Designing a minibinder against an Eggerthella GyrI-like protein

The binder covers a largely hydrophobic loop, the adjoining helix and several nearby positively charged side chains on its target, a GyrI-like domain-containing protein from Eggerthella. It is 68 residues long and meets this surface mainly through its first and third helices.

Target sequence: MGYEVRVEQTAKRVVYGVGMASNDRMLARDIDRLAKVRAEAADASAGTTVPLFVISHAYDSSTGDCELFVGGEAEADGLERFAIPAGAYARIELAPALRALWGASVGKAKRWLYTTWLPTSGYVALNLEYEHHTEKTLGRRPRVDLLFAIEKTQAEGTCR

Starting binder sequence: DDEFYELENLAADVVDGLTDGSVSASEAREILREIFEAAGGDDERAQELFRELLRELAELEEEEEEEQ

In silico complex, binder last:
Amino acid sequence: MGYEVRVEQTAKRVVYGVGMASNDRMLARDIDRLAKVRAEAADASAGTTVPLFVISHAYDSSTGDCELFVGGEAEADGLERFAIPAGAYARIELAPALRALWGASVGKAKRWLYTTWLPTSGYVALNLEYEHHTEKTLGRRPRVDLLFAIEKTQAEGTCR
Amino acid sequence: DDEFYELENLAADVVDGLTDGSVSASEAREILREIFEAAGGDDERAQELFRELLRELAELEEEEEEEQ
């Protein structure tokens, strides 16, 4: 079973939020915690929190450790600035059927991308990825975009 | 902790079947019950997750009936 991957060029985007060290086991809980902290600092109701960016970077595949940052567009006191770099991104649109398994569904798609798609894609990962929550994420049949920072390999252009 | 993480991953395979339509909500319930009985045991986190999944599956079944 695979996912449809689109490769896109994306402009730099600055977001404002909060971060912490996290890992595969705690990621869903830590995301939830940071989303609440950000919404409170931004003086936003929970229902007005899109677009939201759930960013993971500095990922260590041997331990599952990463740096987590949850941010949005609104600047406010107590929020940190994070710059999502411009560049090429692999994009997967995901529609988890069961909300209680959101984190596991996202994690499964991530593992597939790194272990199955990336090795034969002609790209290397730049160790930054994020969920992009939009109005589509708030619907009855929620959808979320997963974006993975990538760079074309220097394999003498043998992969197109 | 590793066991719960693995339990979530096994359950996520059922979600793939729901998403592409190869598994019905009724079939998903049976598969998840087997998974959680085998791996979840008396784990409180696993029991809570299973209850939430059953609630969502019931909602999906109601939506399917309304579309008919």

All structures and binding outcomes here are computed, and only experiments could confirm them. Each design is made from the best one so far, called the reference, and compared with it. Mutated residues always belong to the binder, and the residues they touch belong to the target.

How does mutating Thr19 to Leu and Glu56 to Gln alter the interaction? Thr19, in helix 1, grazes target Ala95 and Ala97. Glu56, in helix 3, rests against Leu98 and Arg99 and hydrogen-bonds to the backbone of Arg99 and Ala100. The predicted interaction is diminished, and no reliable bound arrangement emerges. A neutral amide may hold that backbone less well than a carboxylate, though Leu19 could share the blame.

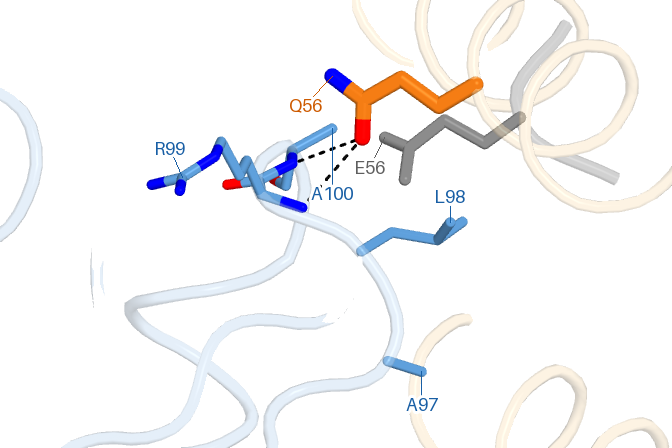
Glu56 to Gln beside target Ala97 to Ala100, with the old side chain gray, the new one orange and target residues blue. Here and below, any dashes link polar atoms that lie close in one sampled model; the text goes by what most predictions agree on, which may be fewer bonds.

How do Asp16 to Tyr and Leu18 to Glu rate as changes to helix 1? Asp16 forms a salt bridge with target Lys108, and Leu18 lies against Ala97 and Leu98. Harmful, by prediction, with the binder's placement uncertain. The pair removes a charge partner and puts an acid beside hydrophobic residues, and either could be costly.

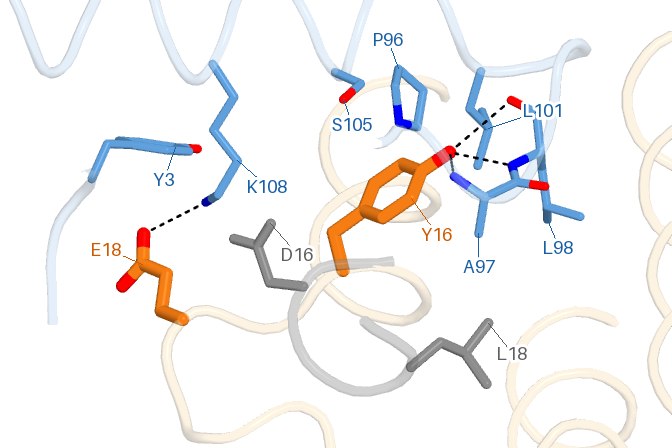
Asp16 to Tyr and Leu18 to Glu near target Ala97, Leu98 and Lys108.

Is it fair to claim that Asp13 to Glu, Glu56 to Asn, Leu60 to Phe and Glu63 to Gln make a better binder? Asp13 pairs with target Lys108 and Glu56 holds the loop backbone, while Leu60 brushes Ala97 and Leu98, and Glu63 brushes Arg140. No, predicted binding is far worse, with no dependable complex. Asn may be too short to replace Glu56 fully, but nothing isolates it.

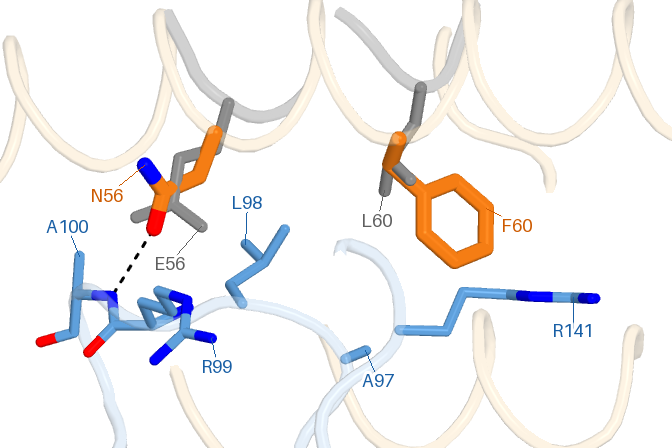
Glu56 to Asn and Leu60 to Phe near target Ala97 to Ala100 and Arg141.

Would Asn9 to Gln, Leu32 to Ile, Glu56 to Leu and Leu60 to Ile tighten or loosen the grip? Asn9 hydrogen-bonds to target Arg111 and Glu56 to the loop backbone, and both leucines skim Leu98. They are expected to loosen it greatly, leaving the position unresolved. One likely cause is that a leucine side chain cannot make Glu56's hydrogen bonds.

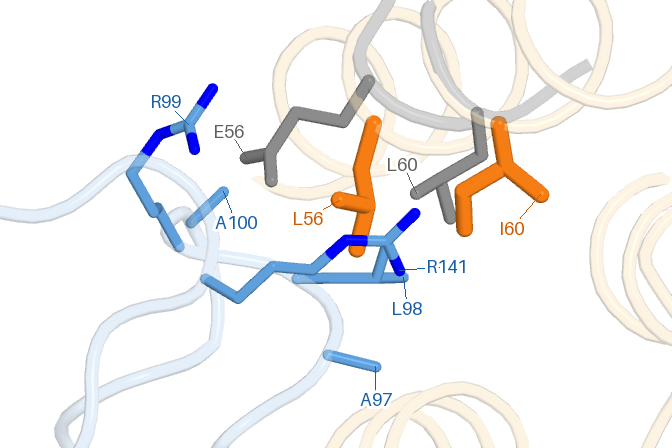
Glu56 to Leu and Leu60 to Ile, overlaid on the reference pose near target Ala97 to Ala100.

How would affinity compare with Asp2 to Gln, Leu49 to Glu, Glu63 to Asp and Glu67 to Asp? Asp2 and Glu67 form salt bridges with target Arg25 and Arg141, Leu49 covers Ala100 and Leu101, and Glu63 just reaches Arg140. Predicted affinity is far lower, and the binder cannot be placed reliably. Burying a charge at position 49 may hurt, as may removing or shortening the acids.

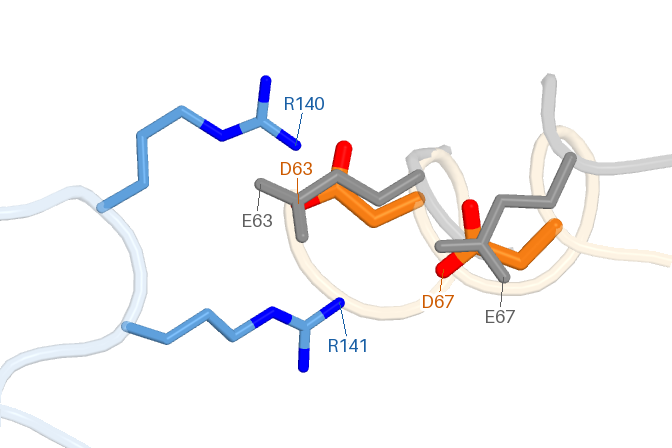
Glu63 to Asp and Glu67 to Asp, overlaid on the reference pose by target Arg140 and Arg141.

Is the binder worse after Val15 to Ala and Gly41 to Ser? Val15, in helix 1, contacts target Pro96, Ala97, Leu98 and Leu101, while Gly41 sits in a loop with no lasting contact. No, it is predicted to bind better, and becomes the reference. Ala15 touches only Leu98, and Ser41 stays off the target. Binder Tyr5, Glu8 and Leu53 gain contact with Arg25, Ala104 and Ala100 respectively, while binder Ala12 eases away from Ala104 and the hydrogen bonds to target Arg111 disappear. The smaller side chain may let the binder settle differently against the loop, though it is not tested alone.

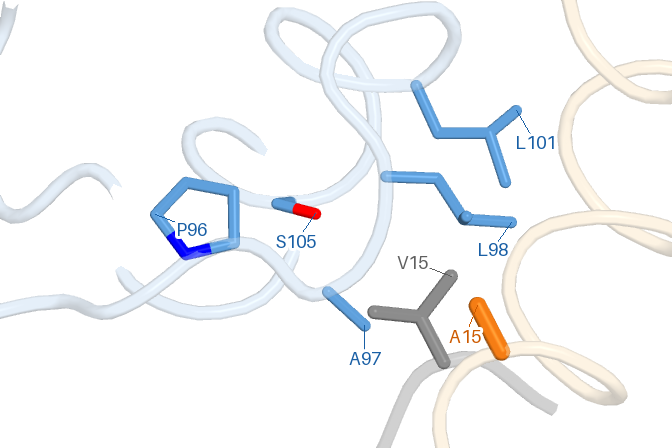
Val15 to Ala beside target Pro96, Ala97, Leu98 and Leu101.

What do Leu53 to Ile and Glu56 to Leu do to the interaction? Leu53, in helix 3, nestles against target Leu98, Ala100 and Leu101, a turn from the backbone bonds of Glu56. The computed interaction is greatly diminished, with no trustworthy arrangement. Losing the carboxylate probably matters, and isoleucine's branch near the backbone may fit poorly.

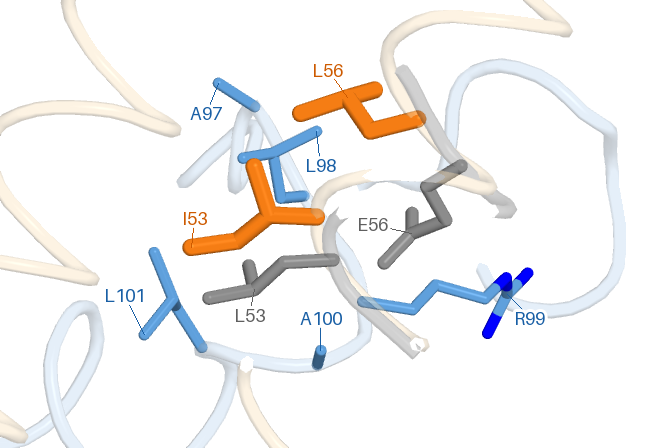
Leu53 to Ile and Glu56 to Leu, overlaid on the reference pose by target Ala97 to Leu101.

How should Asp1 to Pro and Ala11 to Leu be rated? Asp1 forms a salt bridge with target Arg25, and Ala11, in helix 1, touches Leu101. Most likely harmful, the prediction says. Pro1 has no steady contact and Leu11 still meets Leu101. Binder Asn9 and Thr19 gain hydrogen bonds to Arg111 and the Ala95 backbone, but binder Glu8 leaves Ala104. The extra bulk may displace the helix, and the lost salt bridge may contribute.

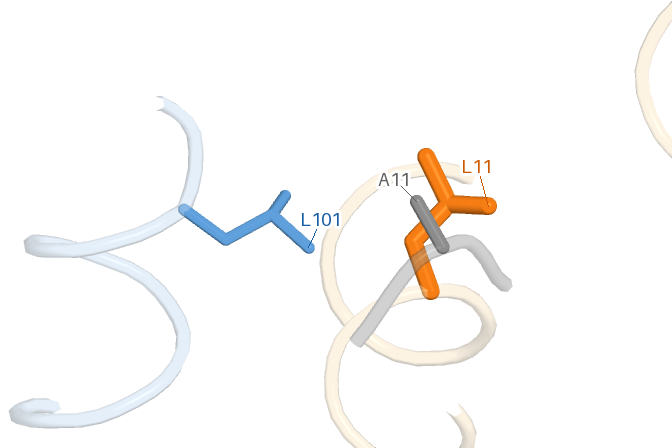
Ala11 to Leu beside target Leu101.

Does the claim hold that Ala12 to Leu, Ser22 to Glu and Ala38 to Gly improve binding? Ala12, in helix 1, only grazes target Leu101, Ala104 and Lys108, and the other two have no lasting contact. Yes, modelled binding is better, and this becomes the reference. Leu12 lies against all three plus Ser105, although binder Tyr5 leaves Arg25. Glu22 and Gly38 stay off the target, so filling space against the target helix is the likeliest explanation, though no design isolates it.

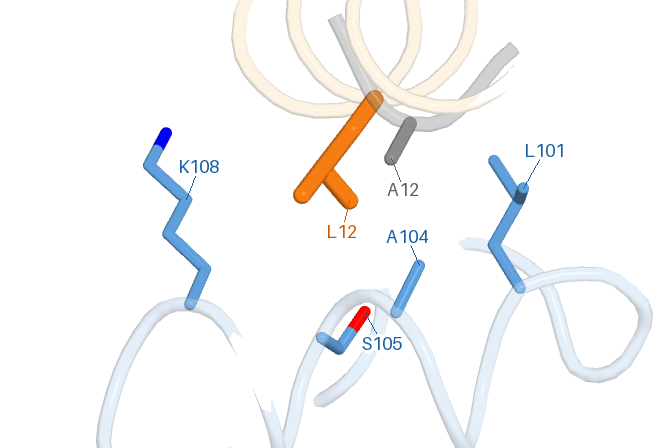
Ala12 to Leu beside target Leu101, Ala104, Ser105 and Lys108.

Would the grip tighten or loosen with Leu12 to His, Leu49 to Ile, Leu57 to Tyr and Glu67 to Val? Leu12 lies along the target helix, while in binder helix 3 Leu49 covers Ala100 and Leu101, Leu57 meets Leu98, and Glu67 pairs with Arg141. It is predicted to loosen sharply, with no settled complex. Reshaping three hydrophobic contacts at once may spoil the fit, and valine cannot keep the salt bridge.

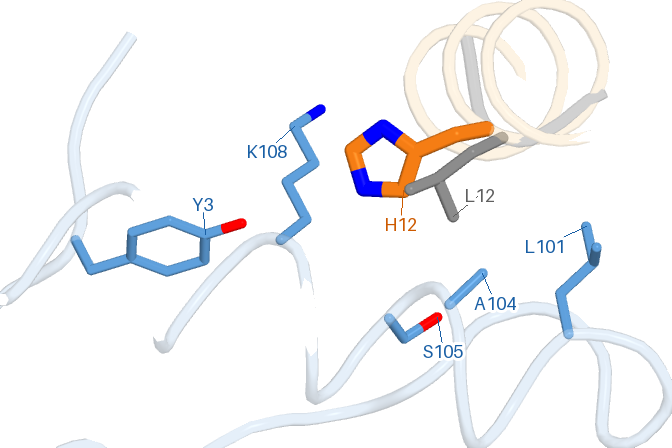
Leu12 to His, overlaid on the reference pose by target Leu101, Ala104, Ser105 and Lys108.

How would affinity compare in a version with Asp1 to Ser, Asp13 to Glu, Thr19 to Gly and Glu66 to Ala? In this reference Asp13 skims target Lys108, Thr19 skims Ala97, and the others have no steady partner. Predicted affinity is higher, and all four pass into the reference. Gly19 still brushes Ala97 and the rest make no lasting contact, so the contacts do not explain the gain.

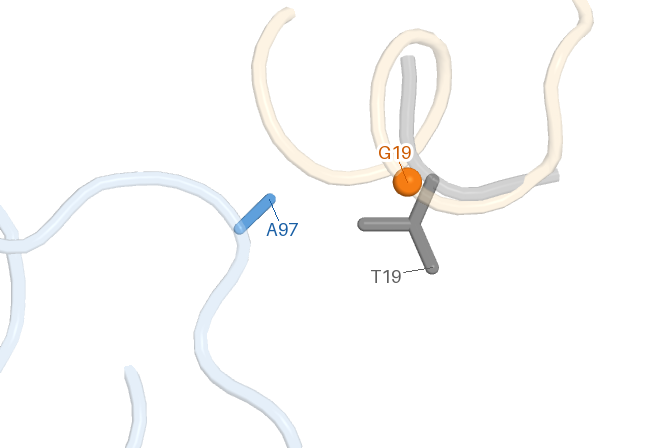
Thr19 to Gly beside target Ala97.

Is the binder worse after Ala15 to Ile, Asp16 to Glu and Glu67 to Leu? Ala15 touches target Leu98, while Asp16 and Glu67 pair with Lys108 and Arg141. Yes, it is predicted to bind far worse. Ile15 reaches Ala97, Leu98 and Leu101, and Glu16 keeps its salt bridge, but Leu67 has no partner. Binder Leu53 and Glu63 also lose their packing against Leu98 and Arg140. Bulk at position 15 may prop helix 3 away from the target.

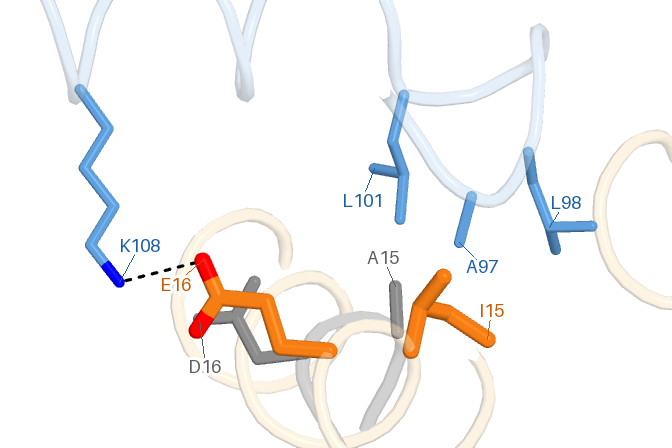
Ala15 to Ile and Asp16 to Glu near target Ala97, Leu98, Leu101 and Lys108.

How do Ala15 to Tyr and Glu67 to Leu alter the interaction? Ala15 again starts against target Leu98, and Glu67 against Arg141. The modelled interaction is much diminished, and the binder's placement is uncertain. An aromatic ring is probably too large for position 15, though the lost acid could contribute.

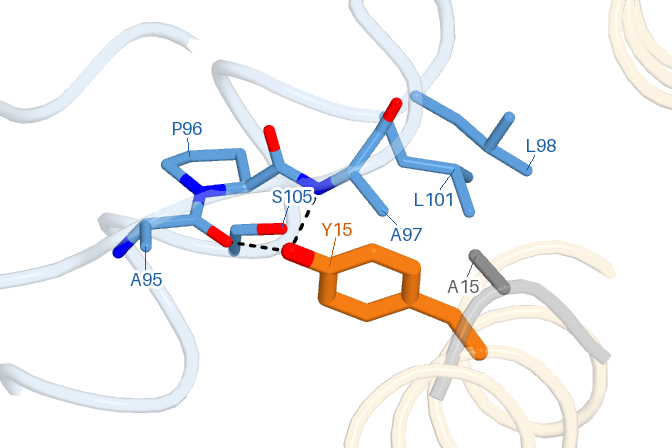
Ala15 to Tyr near target Ala95 to Leu98, Leu101 and Ser105.

How do Leu49 to Asp, Glu56 to Arg and Glu63 to Val rate as changes to helix 3? Leu49 covers target Ala100 and Leu101, Glu56 holds the loop backbone, and Glu63 now forms a salt bridge with Arg140. Very harmful, by prediction, with no reliable complex. Arg56 likely cannot replace a hydrogen-bond acceptor and may repel target Arg99, while the other mutations charge a hydrophobic contact and remove an ion pair.

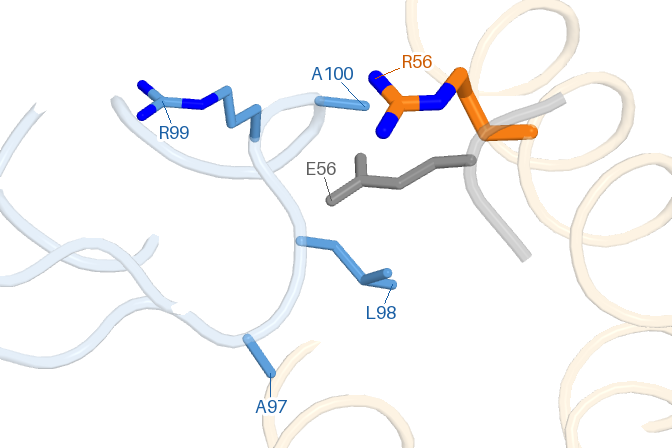
Glu56 to Arg beside target Ala97 to Ala100.

Can one claim that Asp42 to Thr and Glu67 to Ala give a better binder? Asp42 sits in a loop with no lasting target contact, and Glu67 pairs with target Arg141. No, predicted binding is about equal, and the reference stays. Neither new residue holds the target. The salt bridge thus seems dispensable, perhaps because it is exposed to water, which points to the accompanying mutations in earlier designs that change Glu67.

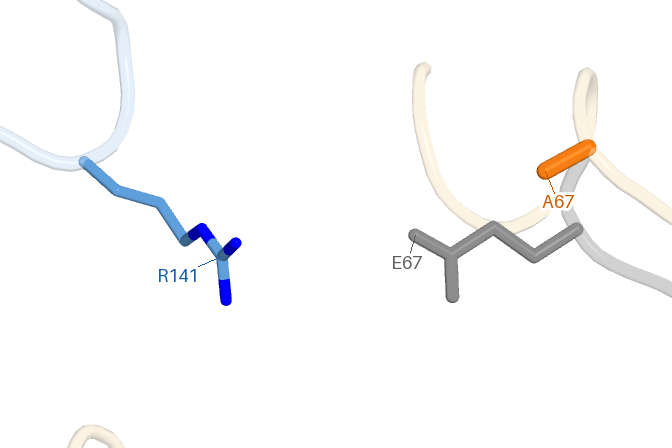
Glu67 to Ala beside target Arg141.

Would Leu53 to Arg, Glu56 to Arg, Leu57 to Phe and Glu67 to Asp tighten or loosen the grip? The first three all touch target Leu98, with Leu53 and Glu56 extending along the loop, and Glu67 meets Arg141. They are expected to loosen it severely, leaving the arrangement unresolved. Two arginines probably suit this hydrophobic loop poorly, especially as it already carries Arg99.

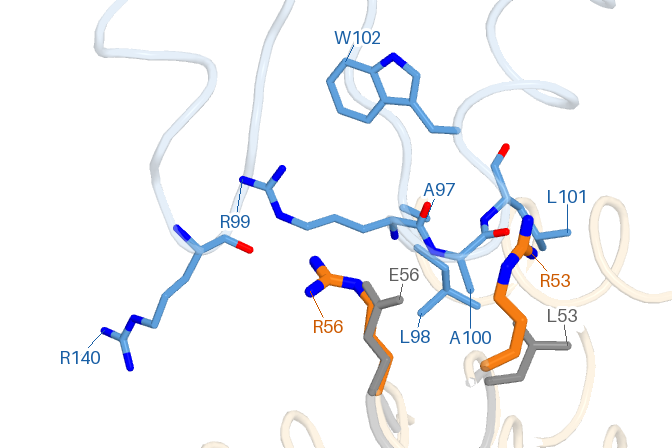
Leu53 to Arg and Glu56 to Arg, overlaid on the reference pose by target Ala97 to Trp102 and Arg140.

How would affinity compare after Glu8 to Tyr, Leu49 to Val and Glu52 to Leu? Glu8, in helix 1, rests on target Ala104, Leu49 covers Ala100 and Leu101, and Glu52 grazes Ala100. Computed affinity is far lower, with no dependable placement. Valine may fall short of the loop, or tyrosine may crowd the target helix.

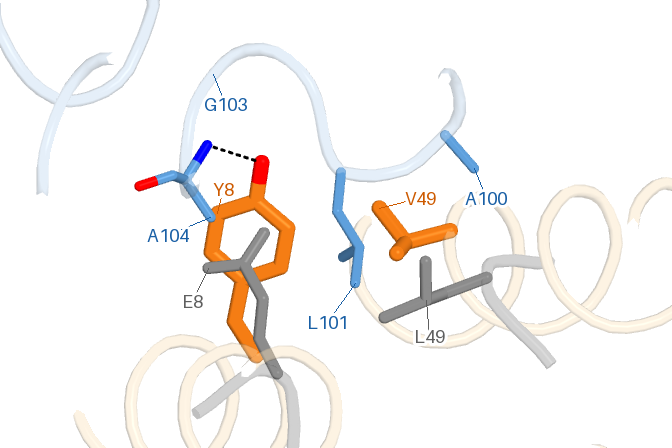
Glu8 to Tyr and Leu49 to Val near target Ala100, Leu101, Gly103 and Ala104.

Is the binder worse after Leu18 to Ile, Glu52 to Leu, Glu56 to Asn and Leu60 to Ile? Leu18 and Glu56 lie against target Leu98, Glu56 also holds the loop backbone, and Glu52 and Leu60 skim Ala100 and Leu98 respectively. Yes, predicted binding is worse. Ile18 meets Ala97 and Leu98, while Leu52 and Ile60 remain marginal. Asn56 keeps both backbone hydrogen bonds but loses Leu98, suggesting that glutamate's length or charge matters too, though the other mutations may contribute.

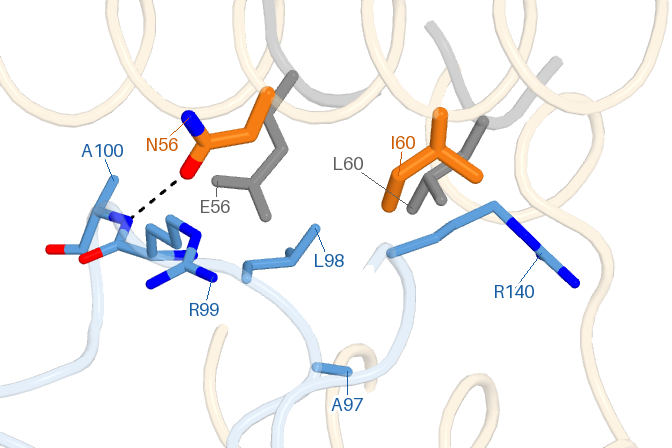
Glu56 to Asn and Leu60 to Ile near target Ala97 to Ala100 and Arg140.

What do Ala11 to Lys, Leu12 to Phe, Leu18 to Ala and Leu57 to Arg do to the interaction? Ala11 touches target Leu101, Leu12 lies on Ala104, Ser105 and Lys108, and Leu18 and Leu57 both meet Leu98. The predicted interaction is greatly diminished, with no trustworthy complex. Stripping hydrophobic cover from Leu98 while adding positive charge and bulk nearby is a plausible cause.

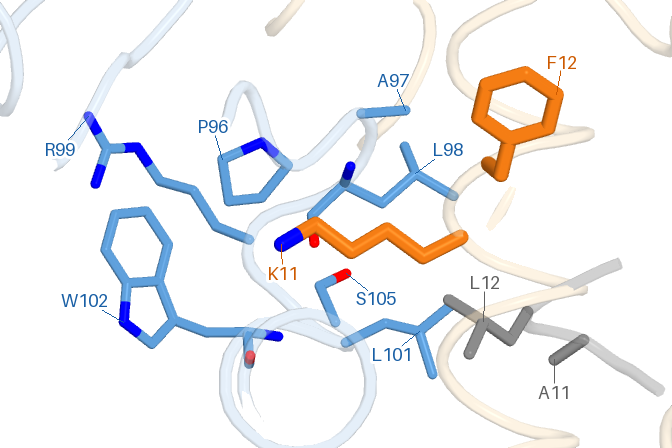
Ala11 to Lys and Leu12 to Phe, overlaid on the reference pose by target Leu98, Leu101, Trp102 and Ser105.

The best design overall carries Asp1 to Ser, Ala12 to Leu, Asp13 to Glu, Val15 to Ala, Thr19 to Gly, Ser22 to Glu, Ala38 to Gly, Gly41 to Ser and Glu66 to Ala. It is predicted to bind far better than the starting design, and its interface is modelled with confidence.

Final binder sequence: SDEFYELENLALEVADGLGDGEVSASEAREILREIFEGAGSDDERAQELFRELLRELAELEEEEEAEQ

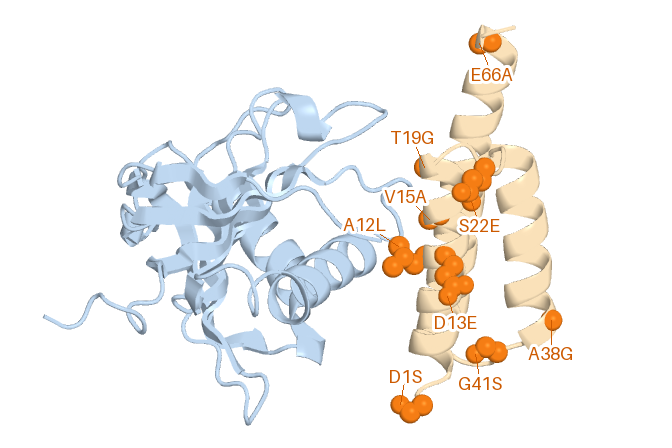
The final complex, with the target pale blue, the binder pale orange and side chains that differ from the start as orange spheres.

What does this target want from a binder? The predictions favor a close hydrophobic fit around target Leu98, Ala100 and Leu101, supplied by binder Leu18, Leu49, Leu53 and Leu57, with small alanines at positions 11 and 15. They favor leucine at binder position 12, against the target helix, and glutamate at 56 to hold the backbone of target Arg99 and Ala100; every design that replaces Glu56 fares worse. Binder Asp16, Glu63 and Glu67 pair with target Lys108, Arg140 and Arg141, although the last pairing appears optional.

The predictions disfavor bulk at binder positions 11 and 15, and charged or differently shaped replacements for the interface leucines. Because every design combines mutations, each of these preferences is an inference from the overall pattern.